# Refining a minibinder against a DUF4142 protein

The target was a DUF4142 domain-containing protein from Pedobacter.

Target sequence: MKKMKLGLVSIMLILFYSCKSDRLQTYEIEDATFVSMVISELAFQENLNQRLALTDDPALVQWSKKRKENIQNYINELKLKTNLAGLSLSGVALTVQQFELMNQLSELKGLALKSFLLKQLVNSDQEMIGLHVKAIGARGLKNADFREWADSKISFWQSHLNESQVIKL

Starting binder sequence: QSDYEDIFRESMEALLKSGDLDPETLNSRFLSIYRAFREFYKKNGGEPSDSFDDLFLEFWRAIREKLA

The two are predicted to dock like this:
Amino acid sequence: MKKMKLGLVSIMLILFYSCKSDRLQTYEIEDATFVSMVISELAFQENLNQRLALTDDPALVQWSKKRKENIQNYINELKLKTNLAGLSLSGVALTVQQFELMNQLSELKGLALKSFLLKQLVNSDQEMIGLHVKAIGARGLKNADFREWADSKISFWQSHLNESQVIKL
Amino acid sequence: QSDYEDIFRESMEALLKSGDLDPETLNSRFLSIYRAFREFYKKNGGEPSDSFDDLFLEFWRAIREKLA
């Protein structure tokens, strides 16, 4: 096996060092605050996904259908974990930055539109990973069960990100 | 504690300065390093310091800018 990577060497270095636990945990994020952050980003992803579904590229249209299913599954889990039965992407306002990006989309077509959509979807999947890392960190979610669930979703968003990044136009 | 954070920072800086990694490989390696540190903390009965996750998020943002 000749598949040694730089990341593997870094992992080996980490394992050689003794680690003392840090006691500076100040969990501060309320369930509703985290839900608000992810719902805001998911509303943006849904807007992007709707535009993706209208492209002339069958692979992008197929990816838009898979993204819609994945996002709905994530929301269903979120509802169960937080007992928020009325949770919906409907009517969720975009941030100023998200709104400006949607305006840019409206002026694009063809390859420029498809390229910009994929770039924004990749960036949004990266944002979701960042939100979940924040949620599981030392100043993360107060609710330990919810924090553990958020940890489990990092691999889900990583897989989602990887699929977005391998699409060629 | 401080030593681990320094090693983590150095590892992330070295990876970010790598010139020829494609975006998928870069994202995967950053996450792998981060999760290895978290697993190490869990196995040693602790959780990372409040700056550890902030360091990752700083570099995660830098990856997004580099790939933009």
């Amino acid at each position: 096996m000749k598949k040694m990577k730089l990341g593997l060497v870094s992992i080996m270095l980490i394992l050689f060092y003794s680690c003392k636990s840090d006691r500076l945990q100040t969990y501060e994020i309320e369930d509703a605050t985290f839900v608000s952050m992810v719902i805001s980003e998911l509303a943006f992803q849904e807007n992007l996904n709707q535009r993706l579904a209208l492209t002339d590229d069958p692979a992008l249209v197929q990816w838009s259908k898979k993204r819609k299913e994945n996002i709905q599954n994530y929301i269903n889990e979120l509802k169960l974990k937080t007992n928020l039965a009325g949770l919906s992407l409907s009517g969720v306002a975009l941030t100023v930055q998200q709104f400006e990006l949607m305006n840019q989309l409206s002026e694009l077509k063809g390859l420029a539109l498809k390229s910009f959509l994929l770039k924004q979807l990749v960036n949004s999947d990266q944002e979701m990973i960042g939100l979940h890392v924040k949620a599981i960190g030392a100043r993360g979610l107060k609710n330990a069960d919810f924090r553990e669930w958020a940890d489990s979703k990092i691999s889900f968003w990583q897989s989602h990100l990887n699929e977005s990044q391998v699409i060629k136009l | 504690q401080s030593d681990y954070e320094d090693i983590f920072r150095e590892s992330m800086e070295a990876l970010l300065k790598s010139g020829d990694l494609d975006p998928e490989t870069l994202n995967s390696r950053f996450l792998s390093i981060y999760r290895a540190f978290r697993e190490f903390y869990k196995k040693n009965g602790g959780e990372p310091s409040d700056s550890f996750d902030d360091l990752f998020l700083e570099f995660w943002r830098a990856i997004r800018e580099k790939l933009a």

Every structure and outcome here reflects a computed prediction of the interface, not a laboratory measurement.

## 1. R38Q

The starting design served as the first template. Its Arg38, in helix 2, lay against target Ile136 and hydrogen-bonded to that residue's backbone. With glutamine there, the mutant ranked far lower and could not be placed reliably on the target. Arginine's reach, its positive charge or both probably mattered.

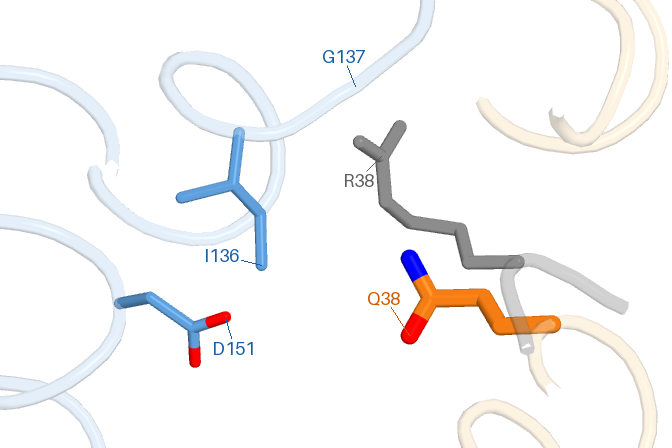
R38Q is shown with the old side chain in gray, the new one in orange, and target Ile136, Gly137 and Asp151 in blue. Each close-up shows one of several predicted models, with close polar atoms joined by dashes; some don't hold up in repeat predictions, and the text doesn't count them.

## 2. N27S

Binder Asn27, also in helix 2, hydrogen-bonded to target Gln126 and Gln165 and touched Leu161. Shortening it to serine was predicted to be harmless but brought no gain, so the template stayed. Serine kept only the bond to Gln126, and farther away the binder lost contacts with target Gln25 and Ala138. A small polar group apparently sufficed here.

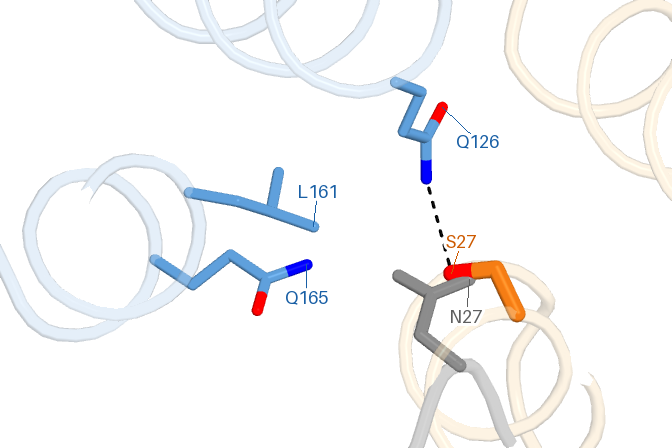
N27S is shown with target Gln126, Leu161 and Gln165.

## 3. L57F

In helix 3, binder Leu57 covered target Gly130, Val133 and Lys134. Its replacement by phenylalanine ranked far higher and became the template.

The ring touched the same residues. Glycine leaves a shallow hollow on a helix surface, and a broad aromatic group probably filled the one at Gly130 more fully. Elsewhere, binder Arg38 gained a salt bridge to target Asp151, binder Arg35 a hydrogen bond to target Gln158, and binder Glu24 a contact with target Asn162. Binder Asn27 lost its bond to target Gln126, and binder Arg64 its packing against target Glu127.

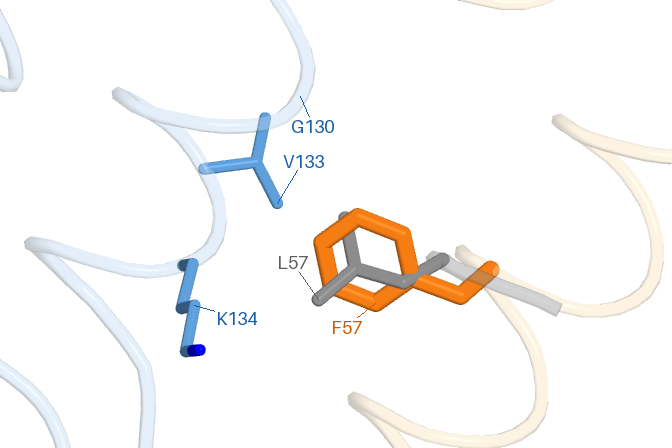
L57F appears beside target Gly130, Val133 and Lys134.

## 4. G46E

Binder Gly46, in the loop between helices 2 and 3, had no lasting contact with the target. Glutamate there was predicted to be very harmful. It found no steady partner either, while binder Arg38 traded its salt bridge with target Asp151 for a bond to the Ile136 backbone, and binder Glu47 lost a bond to target Gln25. The loop may have needed a backbone conformation that glycine adopts easily.

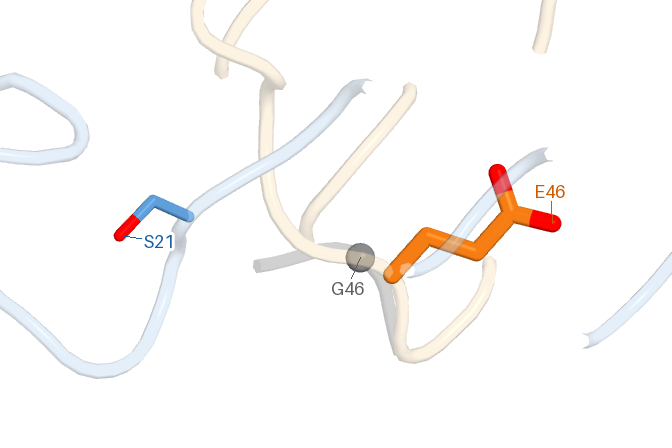
G46E is drawn with target Ser21.

## 5. N27S

The serine edit returned on the template containing Phe57, where binder Asn27 touched target Leu161 and hydrogen-bonded to Gln165. This time the mutant ranked higher, and it was carried forward. Ser27 kept the bond to Gln165 and gave up Leu161, which does not in itself explain the gain. Perhaps L57F had subtly changed how helix 2 sat, so that the same edit had a different value.

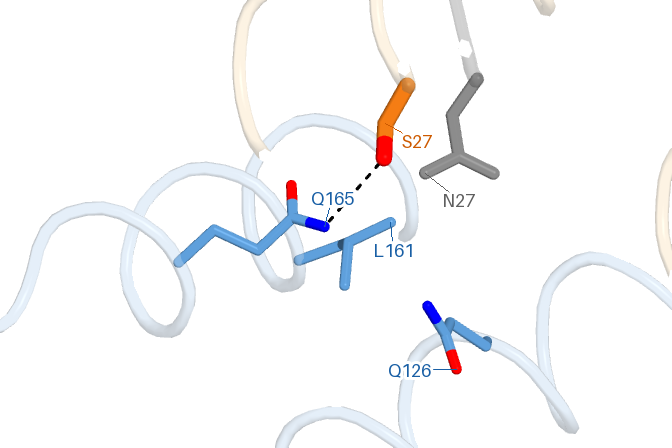
N27S is seen alongside target Gln126, Leu161 and Gln165.

## 6. R38N/D53L

Binder Arg38 rested on target Ile136 and paired with Asp151, while binder Asp53, in helix 3, touched target Gly137 and hydrogen-bonded to the Ala138 backbone. Changing them to asparagine and leucine sent the mutant far lower in rank. No dependable arrangement of the complex emerged. Asparagine cannot form a salt bridge, nor leucine's side chain a hydrogen bond, so either edit could have been responsible.

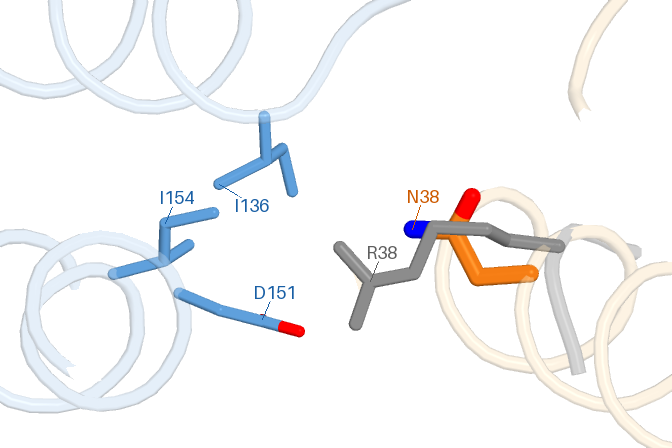
R38N is overlaid on the template's pose, with target Ile136, Asp151 and Ile154.

## 7. E24D/F56I

This mutant shortened binder Glu24, which met target Asn162 and Val166 from helix 2, and put isoleucine in place of binder Phe56, which met target Val133 from helix 3. The pair was predicted to be very harmful, and the binder's position became uncertain. Lost reach and lost aromatic surface were both plausible causes, which this mutant could not separate.

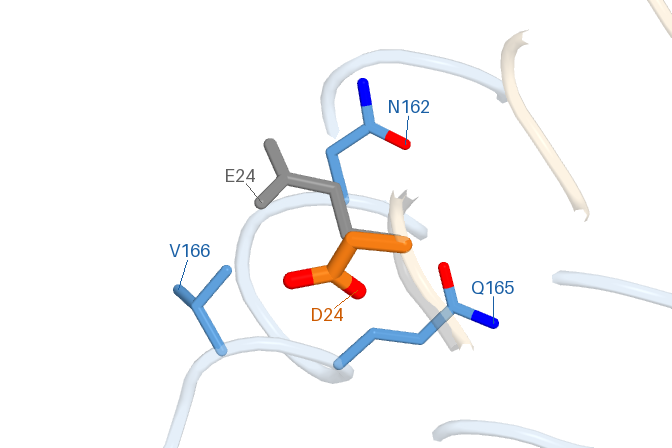
E24D is laid onto the template's pose beside target Asn162, Gln165 and Val166.

## 8. Y34E/E47S

Binder Tyr34, in helix 2, leaned on target Val133, and the binder's loop residue Glu47 touched and hydrogen-bonded to target Gln25. With glutamate and serine in their respective places, the mutant ranked far lower. It had no well-defined binding mode. Setting a charge against valine's nonpolar side chain was a likely cost, although the loop edit could have contributed.

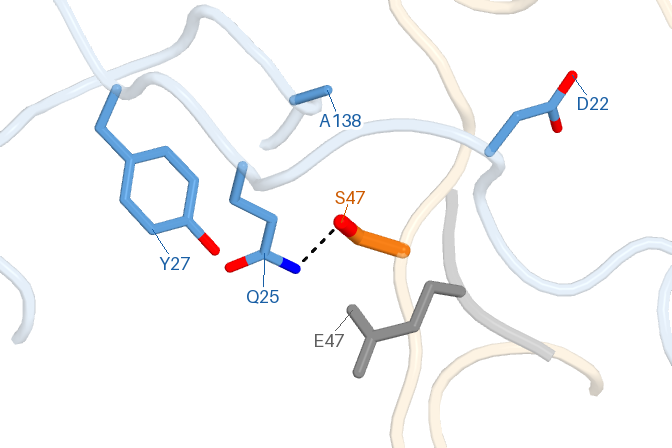
E47S is shown with target Asp22, Gln25, Tyr27 and Ala138.

## 9. S28T/F56M

Threonine replaced binder Ser28, a helix 2 residue hydrogen-bonded to target Asn162, and methionine replaced binder Phe56 against target Val133. Together the edits were predicted to be severely harmful. The modelled complex was too uncertain for contacts to be read. A flexible chain may have been a poor substitute for the flat ring, or threonine's branch may have strained the helix.

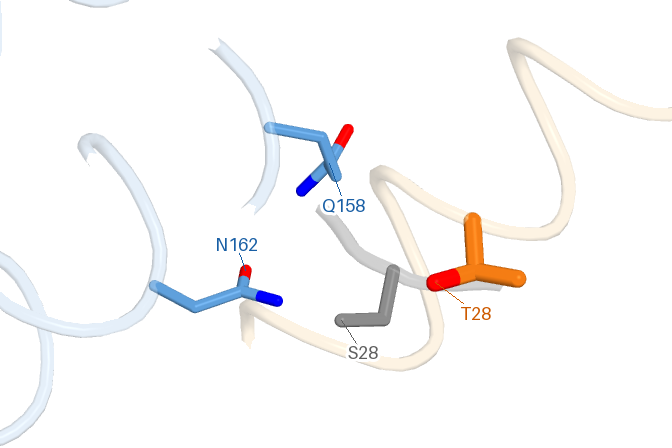
S28T appears with target Gln158 and Asn162.

## 10. L31I/Y34H

Both edits fell in helix 2, where binder Leu31 contacted target Ile129 and Gln158, and binder Tyr34 contacted target Val133. The mutant ranked far lower than the template.

Ile31 retained Gln158 but no longer reached Ile129, while His34 still touched Val133. Binder Arg35 lost its bond to target Gln158, and binder Asp50 came against target Arg139. Nonpolar coverage had probably thinned, through isoleucine's different branching, histidine's smaller and more polar ring, or both.

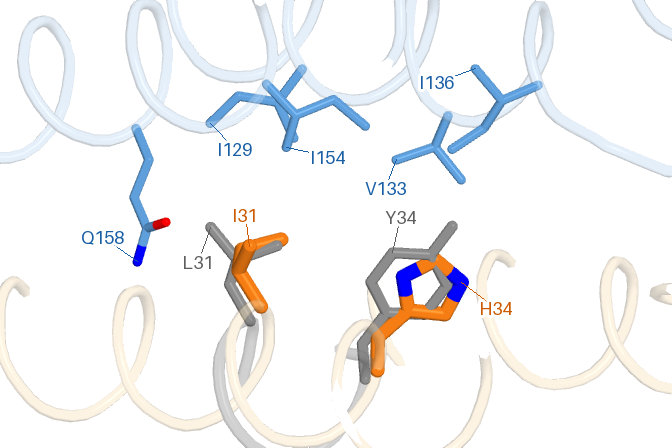
L31I/Y34H is drawn with target Ile129, Val133, Ile136, Ile154 and Gln158.

## 11. F56I

Here binder Phe56, a partner of target Val133, was changed to isoleucine on its own. The edit was predicted to be very harmful, leaving no trustworthy placement for the binder. It was thus enough to account for the result of mutant 7. Since isoleucine is also hydrophobic, the position seemed to need the ring's size or shape.

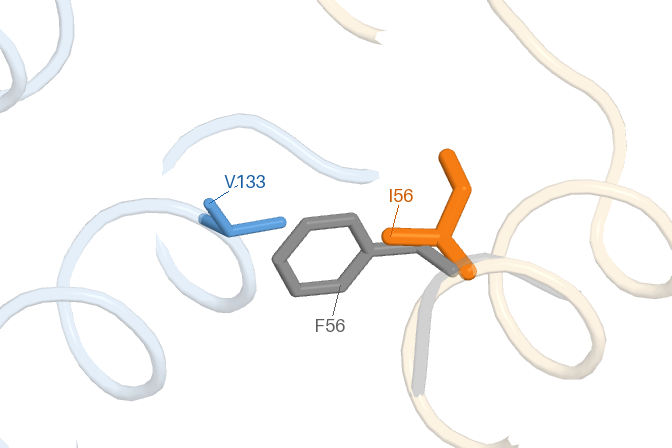
F56I is superimposed on the template's pose next to target Val133.

## 12. F57H

Histidine took the place of binder Phe57 over target Gly130, Val133 and Lys134. The mutant ranked lower. The new ring kept those neighbours, and the binder added contacts with target Arg139 and Leu161, but its Ser28 lost the bond to target Asn162. Leucine, histidine and phenylalanine all reached the same patch, so phenylalanine's advantage probably lay in being both broad and nonpolar.

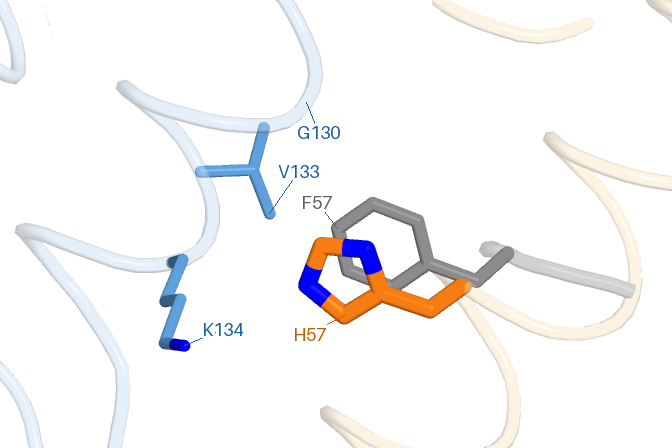
F57H is shown against target Gly130, Val133 and Lys134.

## 13. Q1E/G45L

Neither Gln1, at the binder's amino terminus, nor Gly45, in its loop after helix 2, held a steady contact with the target. Changing them to glutamate and leucine was predicted to be harmful.

Glu1 stayed unengaged, and Leu45 only grazed target Leu24. The binder shifted, bringing its Asp50 against target Arg139 and breaking the bonds from its Ser27 and Ser28 to target Gln165 and Asn162. Losing a loop glycine may have caused the movement, but neither edit was tried alone.

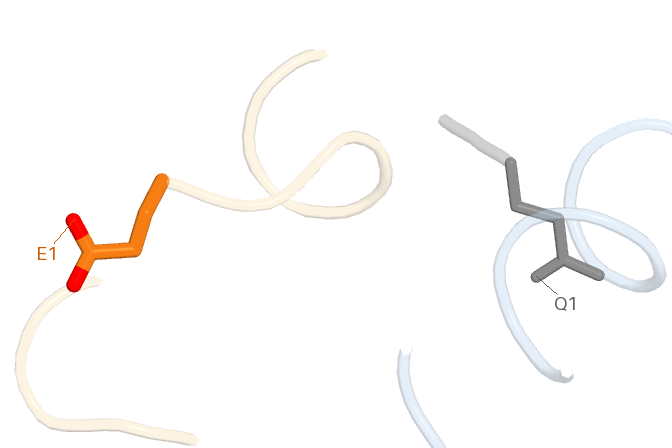
Q1E is shown with the template laid onto the mutant's pose and no target residue near enough to draw.

## 14. Y34A

Alanine removed the ring with which binder Tyr34 met target Val133. This mutant ranked far lower, and its position on the target was unresolved. Taken with the mutants carrying glutamate or histidine here, the result suggested a need for a large aromatic surface.

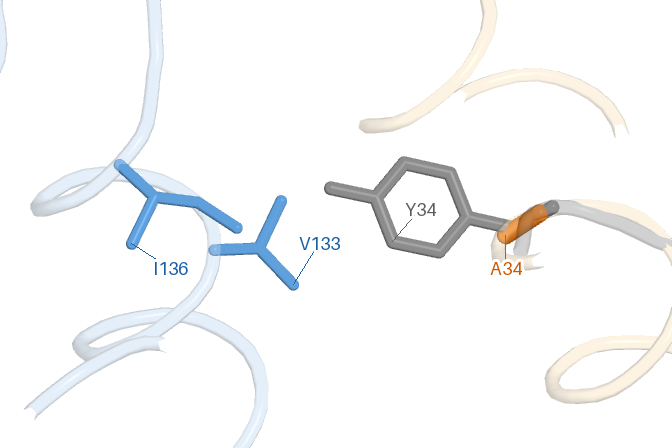
Y34A is overlaid on the template's pose, with target Val133 and Ile136.

## 15. D53M

Binder Asp53, which sat against target Gly137 and bonded to the Ala138 backbone, became methionine. The change was predicted to be strongly harmful, and no convincing complex resulted. Aspartate readily accepts a hydrogen bond from an exposed backbone amide. Methionine, like leucine earlier, probably could not hold the target loop in this way.

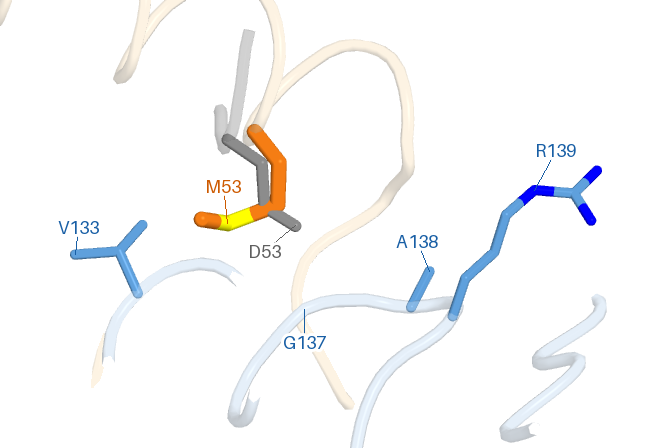
D53M appears with target Val133, Gly137, Ala138 and Arg139.

## 16. E47P

Proline replaced Glu47, the binder loop residue that touched and hydrogen-bonded to target Gln25. The ranking was about unchanged, and the template was retained. Pro47 had no regular partner, while binder Arg38 gained a bond to the backbone of target Ile136. The Gln25 contact therefore looked dispensable, making Y34E the likelier source of harm in mutant 8.

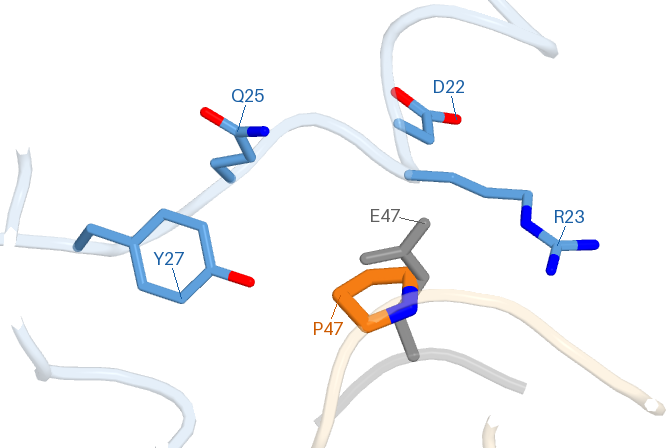
E47P is drawn with target Asp22, Arg23, Gln25 and Tyr27.

## 17. E24D

Binder Glu24, lying along target Asn162 and Val166, was shortened to aspartate with no accompanying edit. The mutant ranked lower. Asp24 left those partners for a salt bridge with target Lys168, and binder Pro23 and Ser27 both lost their hold on target Gln165. The new charge pair apparently did not repay the lost packing and hydrogen bonding.

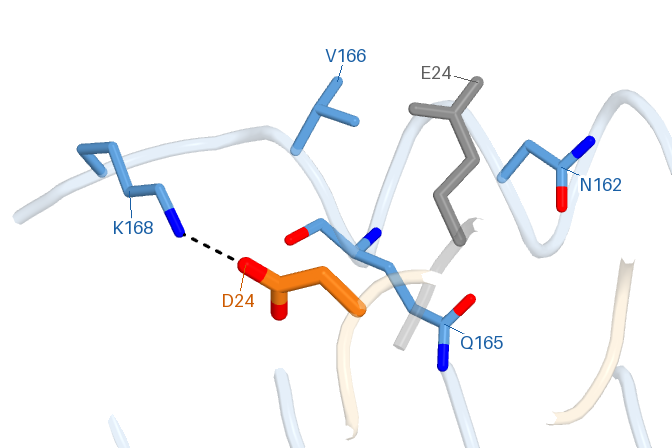
E24D is shown with target Asn162, Gln165, Val166 and Lys168.

## 18. D53E/L67Y

Glutamate lengthened binder Asp53, the partner of target Gly137 and Ala138. Tyrosine replaced binder Leu67, which only brushed target Gln126 and Gln165 from the end of helix 3. The combination was predicted to be very harmful.

The binder moved, Glu53 paired with target Lys134 instead of the loop, and Tyr67 made no lasting contact. Aspartate's short length may have mattered as well as its charge, though an effect of the tyrosine could not be excluded.

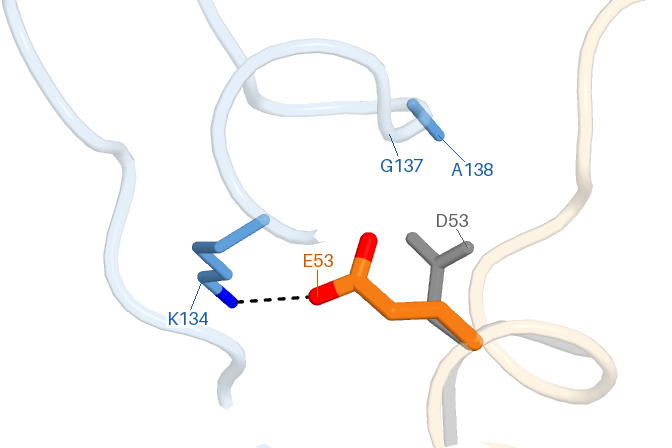
D53E is shown with the template laid onto the mutant's pose, beside target Lys134, Gly137 and Ala138.

## 19. E24K/S28N

Lysine replaced binder Glu24, which contacted target Asn162 and Val166, and asparagine replaced binder Ser28, which hydrogen-bonded to target Asn162. The pair was predicted to be helpful and was kept.

Lys24 preserved glutamate's contacts, suggesting that side-chain length mattered more there than negative charge. Asn28 bonded to target Gln158 as well as Asn162, and the backbone of binder Pro23 gained a bond to target Gln165. This wider polar network plausibly explained the gain, but neither edit could be credited alone.

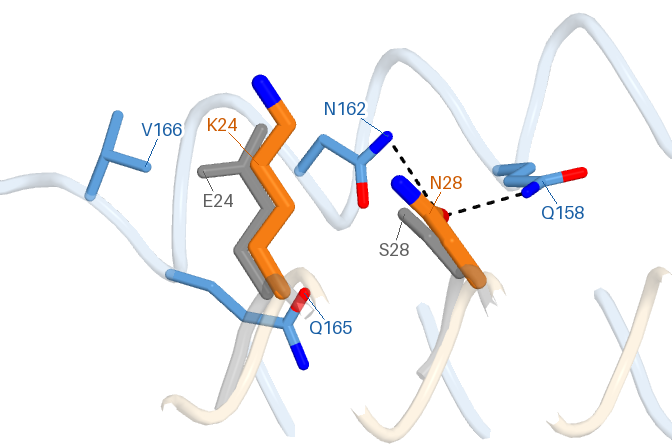
E24K/S28N appears with target Gln158, Asn162, Gln165 and Val166.

## The resulting design

The best design overall was mutant 19, which carried E24K/N27S/S28N/L57F. It ranked far higher than the starting binder, and its interface was predicted with confidence.

Final binder sequence: QSDYEDIFRESMEALLKSGDLDPKTLSNRFLSIYRAFREFYKKNGGEPSDSFDDLFFEFWRAIREKLA

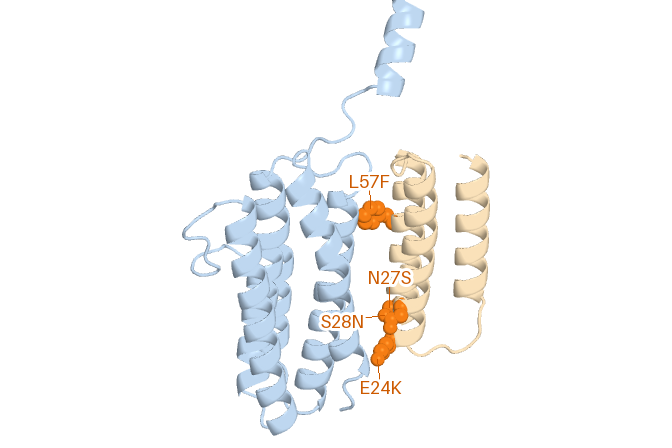
The whole final complex is shown with the target in pale blue, the binder in pale orange, and side chains that differ from the start as orange spheres.

## What the target asked of a binder

The predictions favored large aromatic side chains around target Val133: tyrosine at binder position 34 and phenylalanine at 56 and 57, the last also covering target Gly130. Binder Leu31 and Trp60 extended this nonpolar core to target Ile129, although Leu31 was never edited alone and Trp60 not at all.

Around the core, they favored polar groups of the appropriate reach. On one side, binder Arg38 paired with target Asp151, and the short Asp53 of the binder held the target backbone at Ala138. On the other, target Gln158, Asn162, Gln165 and Val166 were best served by a small serine at binder position 27, with a long lysine at 24 and an asparagine at 28 introduced together. Binder Arg35, Asp50 and Arg64 supplied further polar contacts whose importance went untested.

The predictions argued against shrinking the core rings or making them polar, shortening binder residues 24 or 38, and replacing Asp53. They also favored leaving the binder's loop glycines alone, especially Gly46, despite its lack of a target partner. A new salt bridge was no assurance of a higher rank when existing packing and hydrogen bonds were given up for it.